How does a binder grip a helical surface where leucines lie among arginines and a glutamate? It has to cover nonpolar side chains while leaving the charged ones either water or a partner. Here that surface belongs to a DUF488 family protein from the Terrabacteria group, and the binder is a nanobody. All structures and binding effects below are computed predictions, and none has been measured.

Target: MTSTQVRVQRVYDTRRADGGARVLVDRVWPRGISKKDLHLDDWNSDVAPSSGLRKWYGHDPGKFAEFRRRYHAELREPNARQALERLLDQARDGVLVLLTATKDVEHSHAAVLADLLQR

Starting nanobody: QVQLVETGGGLVQPGGSLRLSCTASGFIFNIYDMYWVRQAPGKGLEWLSEIGGLDGTTSYADSVKGRFTISRDNAKNTLYLQMNSLQPDDTAVYFCAKIKSLLGSRSPDDLYWGQGTQVTVSS

This is the structural model for those sequences.
């Protein structure tokens, strides 16, 4: 029995874990962060929720269950499926760190992705 | 390595019911589309039903709509096919199948297959 370790971290947290792939999963590049400061292995913007879904959600914890359902539907679109396949490949070999600018990590799209990939 | 193991086949009288199970391992079950396919004696493969990963959307071949129900239990990594109103021409080997890639098709070459389970509908 082998489990993959998937972590979510804010881009503004400067602590870096040993090993693993670091993948930014936001659609838009974070404000105030240079590329060299982030130490990315990949920027996977196509896996992020649509702008419409993000605006509707507004990071309202009361909407999280419905957000997850709608985000799962978006992940079935061809470009998002391809992006999700890349994350699956990156998770296969050990630790995967999902990076996001989102403040409430626990109710973010990155948390939804981590739950999907951890299984 | 992907493993799919079908159970629940057997002999049943016309009009009867069976529930097939497919226990899956070696992959993250809830994100992949899963399928039931059958092969009657001397015939080719017949796609029966699909249940989508992530959203659980189902679809059925016309030959089984209203009689068969696909479902999945993600907590048990198990796919099901409830078969009602069985008739002799439902006699076949029934296969569970998993899409190989999230971008793949249900073409036989793009699926991982179980070993199959025999369903026989006879008086």

Numbering is sequential along each chain, with no antibody scheme. Substitutions are always in the binder, and each round is compared with the working design, the best so far.

Round 1. Do D33W and G52W sacrifice binding strength?

Prediction: Yes, modelled strength is sacrificed. D33 in CDR1 forms salt bridges with target R76 and R81, while G52 in CDR2 only grazes R76. The variant cannot be placed reliably, but losing the charge pairing and accommodating two large rings are both plausible costs.

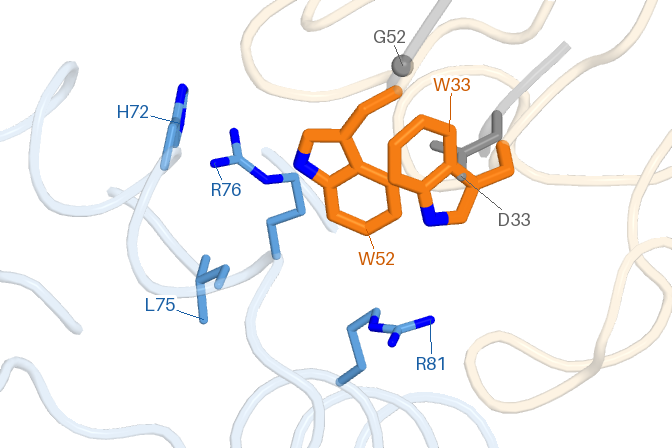
G52W and D33W near target R76 and R81, with old side chains gray, new ones orange and target residues blue. The close-ups each come from a single predicted structure, whose polar contacts are dashed; a bond that most other predictions lack is treated as absent in the text.

Round 2. Will D33E and G53R let the binder engage the target more strongly?

Prediction: No, far less strongly, with no dependable model of the complex. Glutamate keeps the charge of D33 but reaches farther. G53 hydrogen-bonds to target R76 through its backbone, and arginine there adds bulk and a like charge. Either change could be responsible.

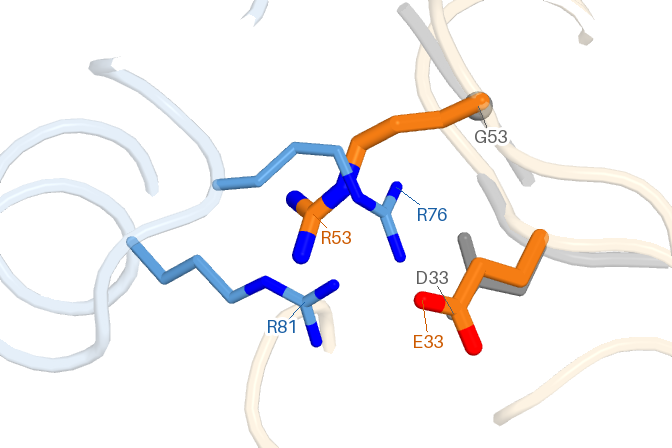
G53R and D33E, laid onto the earlier pose beside target R76 and R81.

Round 3. Does the variant with L54H and D55G gain or lose affinity?

Prediction: It loses much of its computed affinity. In CDR2, L54 nestles among target H72, L75, R76 and L116, and D55 pairs with R76. The new arrangement is uncertain, but polar histidine may suit that patch poorly, and glycine cannot form a salt bridge.

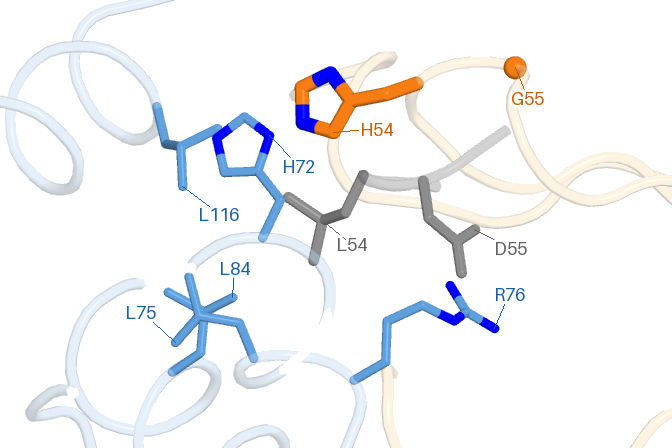
L54H and D55G, laid onto the earlier pose near target H72, L75, R76 and L116.

Round 4. Could D55P and L102I give the binder a tighter hold?

Prediction: No, a far looser hold is expected. L102 in CDR3 rests against target L84, with backbone hydrogen bonds to R81 and E85. Isoleucine branches nearer the backbone and might disturb these, while proline removes the D55 charge and constrains CDR2. No trustworthy structure settles the matter.

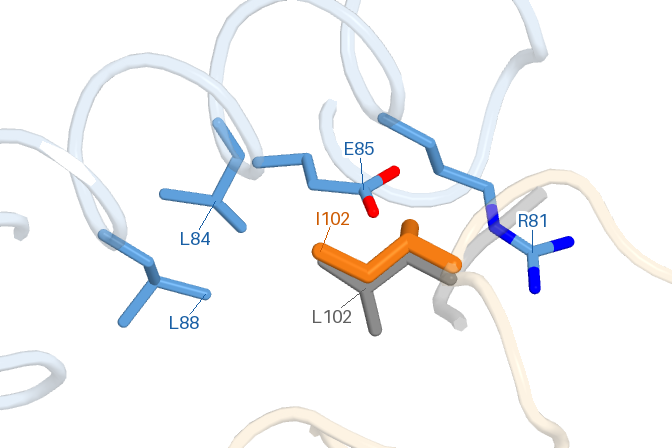
L102I beside target R81, L84, E85 and L88.

Round 5. Do I28Y and L54W weaken or strengthen the association?

Prediction: They weaken it greatly. I28 in CDR1 lies against target L117 and R119, and L54 already has close neighbours. Aromatic rings may be too large for one or both places, although their contacts remain unresolved.

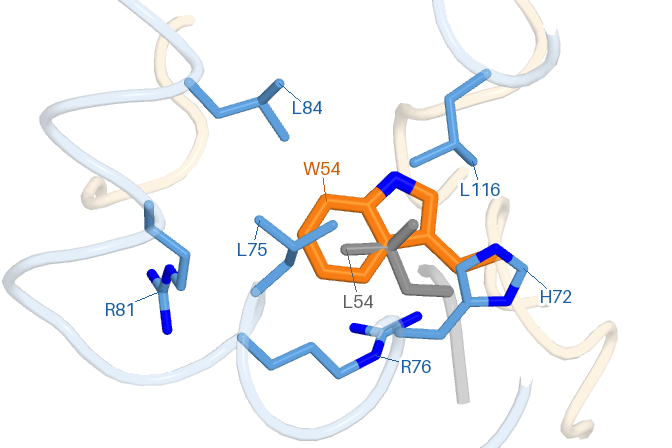
L54W among target H72, L75, R76 and L116.

Round 6. Do G52R and G56D sacrifice binding strength?

Prediction: No, modelled strength improves, and both enter the working design. R52 lies against target R76, which glycine only grazed. D56 makes no lasting target contact, and D55 loses its salt bridge to R76. Arginines can stack despite their like charges, so added contact may outweigh repulsion, but neither substitution is tested alone.

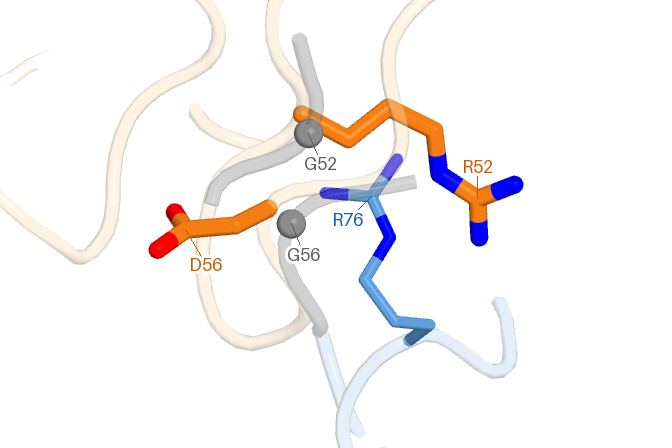
G52R and G56D with target R76.

Round 7. Will F27Y and G53Y let the binder engage the target more strongly?

Prediction: No, far less strongly. F27 has no consistent target contact, whereas the G53 backbone bonds to target R76. A ring at such close quarters may crowd the interface, though the variant's placement is too uncertain to show it.

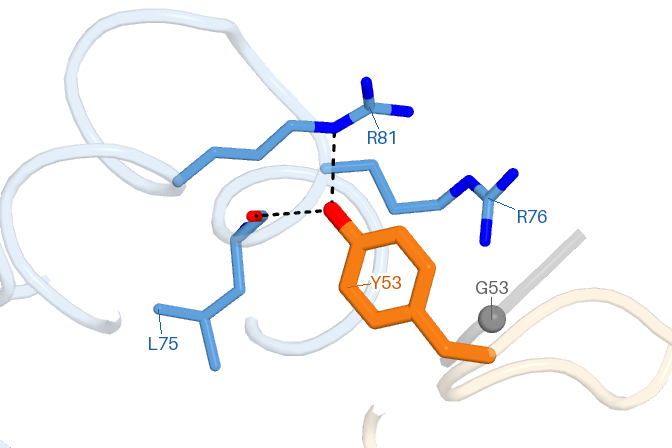
G53Y near target L75, R76 and R81.

Round 8. Does the variant with N30I and Y32F gain or lose affinity?

Prediction: It gains computed affinity and becomes the working design. In CDR1, position 30 brushes target L116 and R119 before and after. F32 keeps a faint contact with target L88 but drops that with R92, and binder I31 gains contact with target L116. A less polar loop may settle better on these leucines.

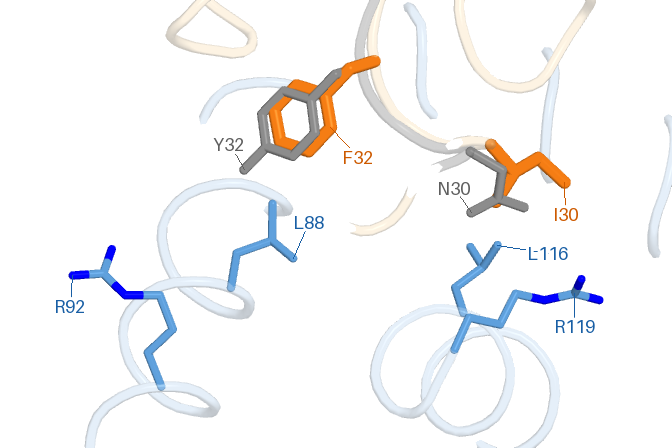
N30I and Y32F near target L88, R92, L116 and R119.

Round 9. Could F32Y and D109S give the binder a tighter hold?

Prediction: Yes, a tighter hold is expected, and both are carried forward. The restored Y32 still skims target L88, and position 109 in CDR3 has no stable target contact either way. Binder L102 gains packing against target R81, while L54 loses it against R76. These contacts do not readily explain the gain, though the reversal suggests that F32 is dispensable.

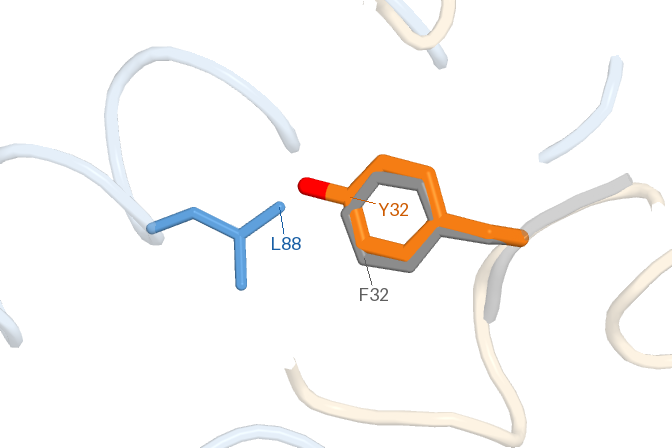
F32Y beside target L88.

Round 10. Do Y32N and L102F weaken or strengthen the association?

Prediction: They weaken it greatly, leaving no credible bound structure. Y32 is peripheral, but L102 now fits among target R81, L84, E85 and L88. A rigid ring may not fit there, and losing the tyrosine could also unsettle CDR1.

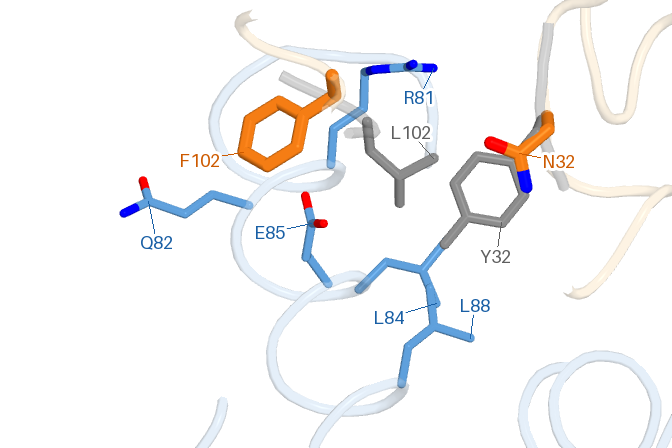
L102F and Y32N, laid onto the earlier pose near target R81, L84, E85 and L88.

Round 11. Do I28W and L103Y sacrifice binding strength?

Prediction: Yes, much of the modelled strength is sacrificed. I28 meets target L117 and R119, and L103 leans on target R81 and Q82. Where the new rings would sit is unclear, but as in round 5, exchanging aliphatic side chains for aromatics may overfill the interface.

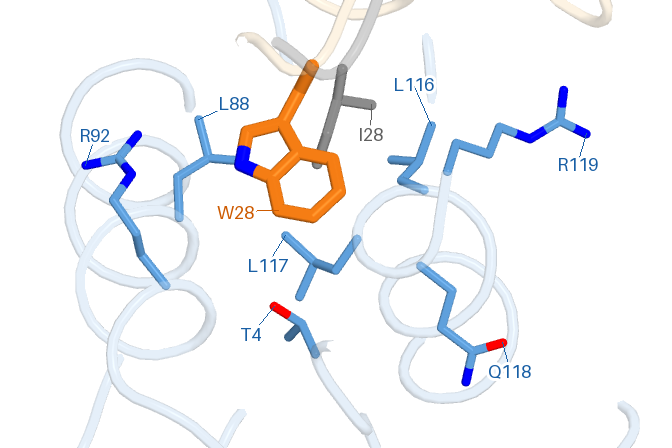
I28W near target L116, L117 and R119.

Round 12. Will R52Y and S101K let the binder engage the target more strongly?

Prediction: No, about as strongly, so the working design stands. Tyrosine keeps the contact with target R76 without the like charge. In CDR3, lysine reduces the S101 hydrogen bond with target E85 to a glancing touch. A gain and a loss may cancel, or both may matter little.

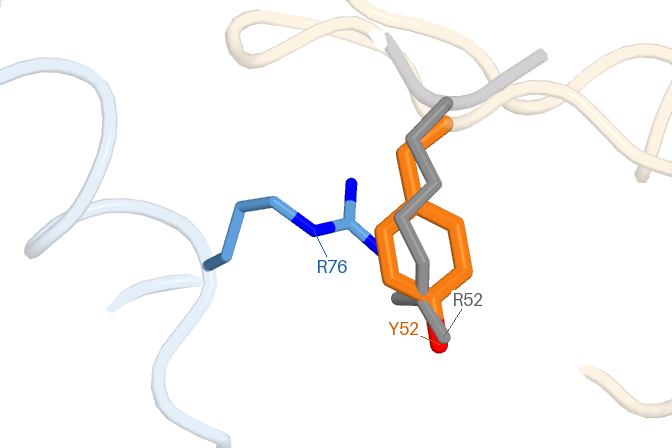
R52Y beside target R76.

Round 13. Does the variant with S101G and L103G gain or lose affinity?

Prediction: It loses computed affinity. The S101 hydrogen bond to target E85 and the L103 packing against R81 and Q82 give way to faint contacts with R81 and E85. Two glycines may also make CDR3 costlier to hold in shape.

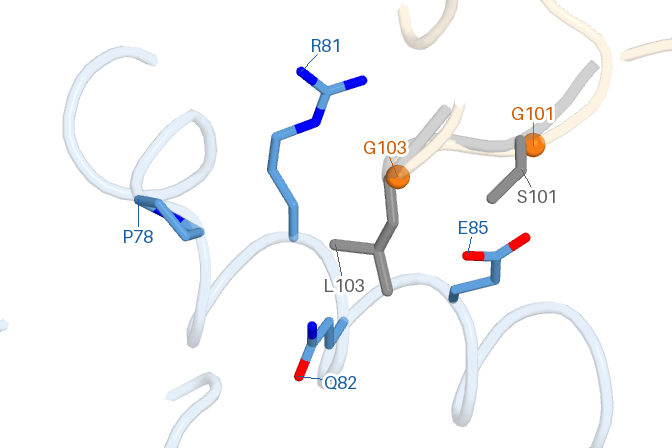
L103G and S101G near target P78, R81, Q82 and E85.

Round 14. Could I28T and D33N give the binder a tighter hold?

Prediction: No, a far looser hold is expected, with no well-defined geometry. Threonine offers target L117 less nonpolar surface, and neutral asparagine cannot form salt bridges with R76 and R81. Both roughly preserve shape, which points to chemistry as the likely cause.

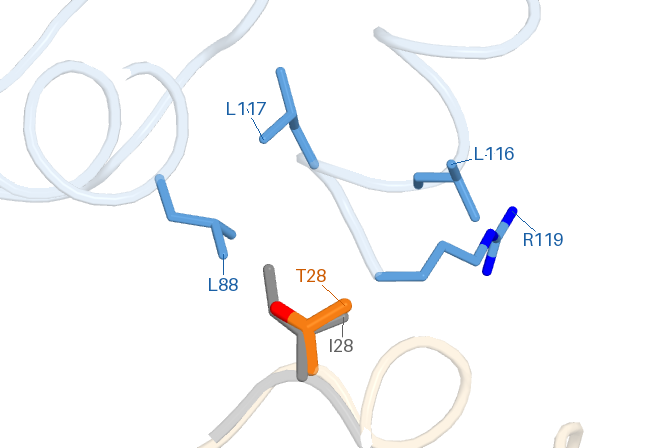
I28T near target L116, L117 and R119.

Round 15. Do I31L and S101G weaken or strengthen the association?

Prediction: They weaken it greatly. L31 keeps the I31 contact with target L88, reaches L116 and adds a backbone hydrogen bond to R81. However, the S101 bond to target E85 disappears, and binder I30 no longer rests on target R119. This mixed exchange does not fully explain so large a drop.

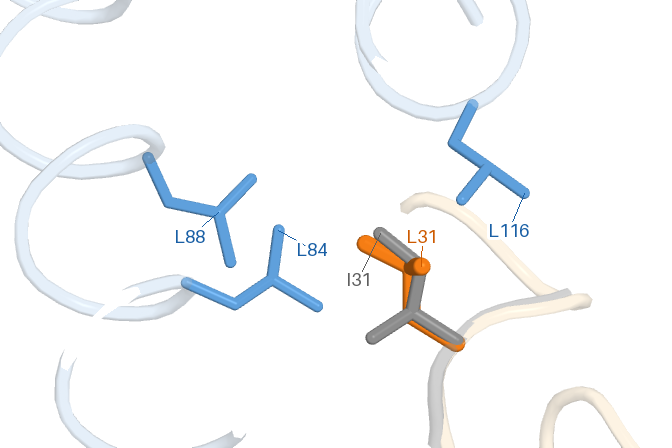
I31L among target L84, L88 and L116.

Round 16. Do I31L and G53Q sacrifice binding strength?

Prediction: Yes, modelled strength falls sharply. L31 again meets target L88 and L116. Q53 contacts target R76 and R81 and hydrogen-bonds to the latter, but R76 loses its backbone bond with position 53, its salt bridge with D33 and its packing with R52. Glutamine seems to displace better interactions, though I31L may share the blame.

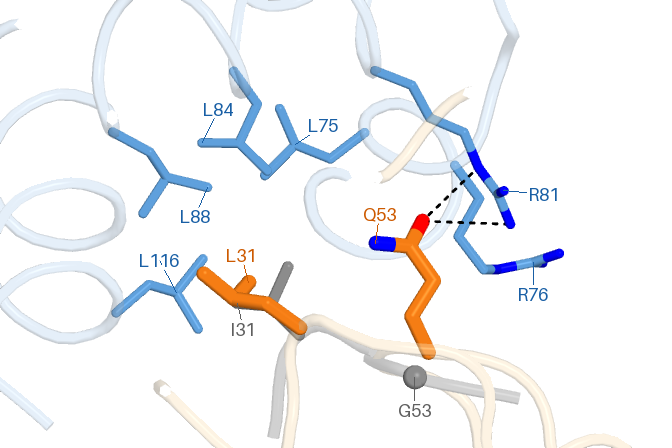
I31L and G53Q near target R76, R81, L88 and L116.

Round 17. Will D33N and L103G let the binder engage the target more strongly?

Prediction: No, far less strongly. N33 merely grazes target R76, with both salt bridges gone. G103 gives up the packing against target R81 and Q82, and binder S101 loses its bond to E85. Stripping two partners from R81 at once may be especially costly.

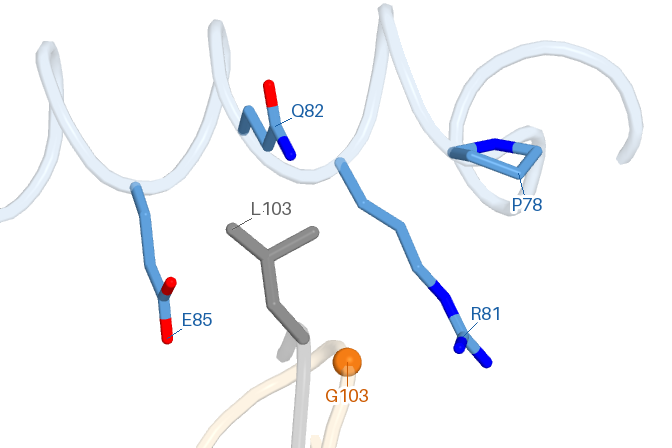
L103G near target P78, R81, Q82 and E85.

The best design is that of round 9, which carries N30I, G52R, G56D and D109S. It is predicted to bind far better than the start, with moderate confidence in the modelled interface.

Final nanobody: QVQLVETGGGLVQPGGSLRLSCTASGFIFIIYDMYWVRQAPGKGLEWLSEIRGLDDTTSYADSVKGRFTISRDNAKNTLYLQMNSLQPDDTAVYFCAKIKSLLGSRSPSDLYWGQGTQVTVSS

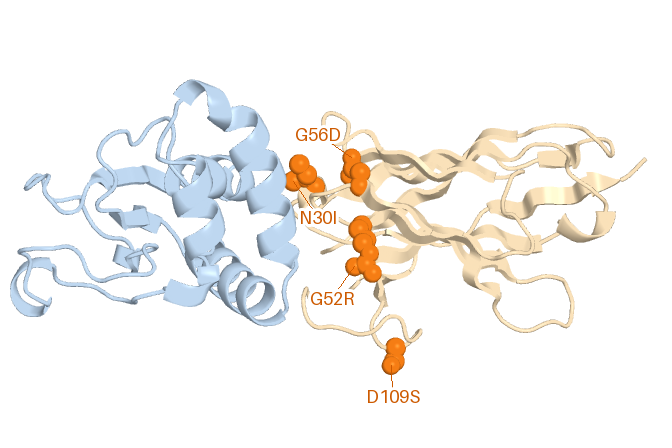
The final complex, with the target pale blue, the binder pale orange and side chains that differ from the start as orange spheres.

The predictions favor aspartate at binder position 33, facing target R76 and R81, and glycine at 53, whose backbone bonds to R76. Around them they favor aliphatic side chains: I28, I30 and I31 along target L88, L116, L117 and R119, L54 against target H72 and L116, and L102 and L103 on the helix bearing R81. Arginine or perhaps tyrosine suits position 52. S101 supplies a hydrogen bond to target E85, although lysine is tolerated alongside Y52.

They disfavor aromatics at 28, 54, 102 and 103, larger residues at 53, replacement of D33, leucine at 31, and glycine at 101 or 103. Because every round pairs two substitutions, each of these preferences remains an inference.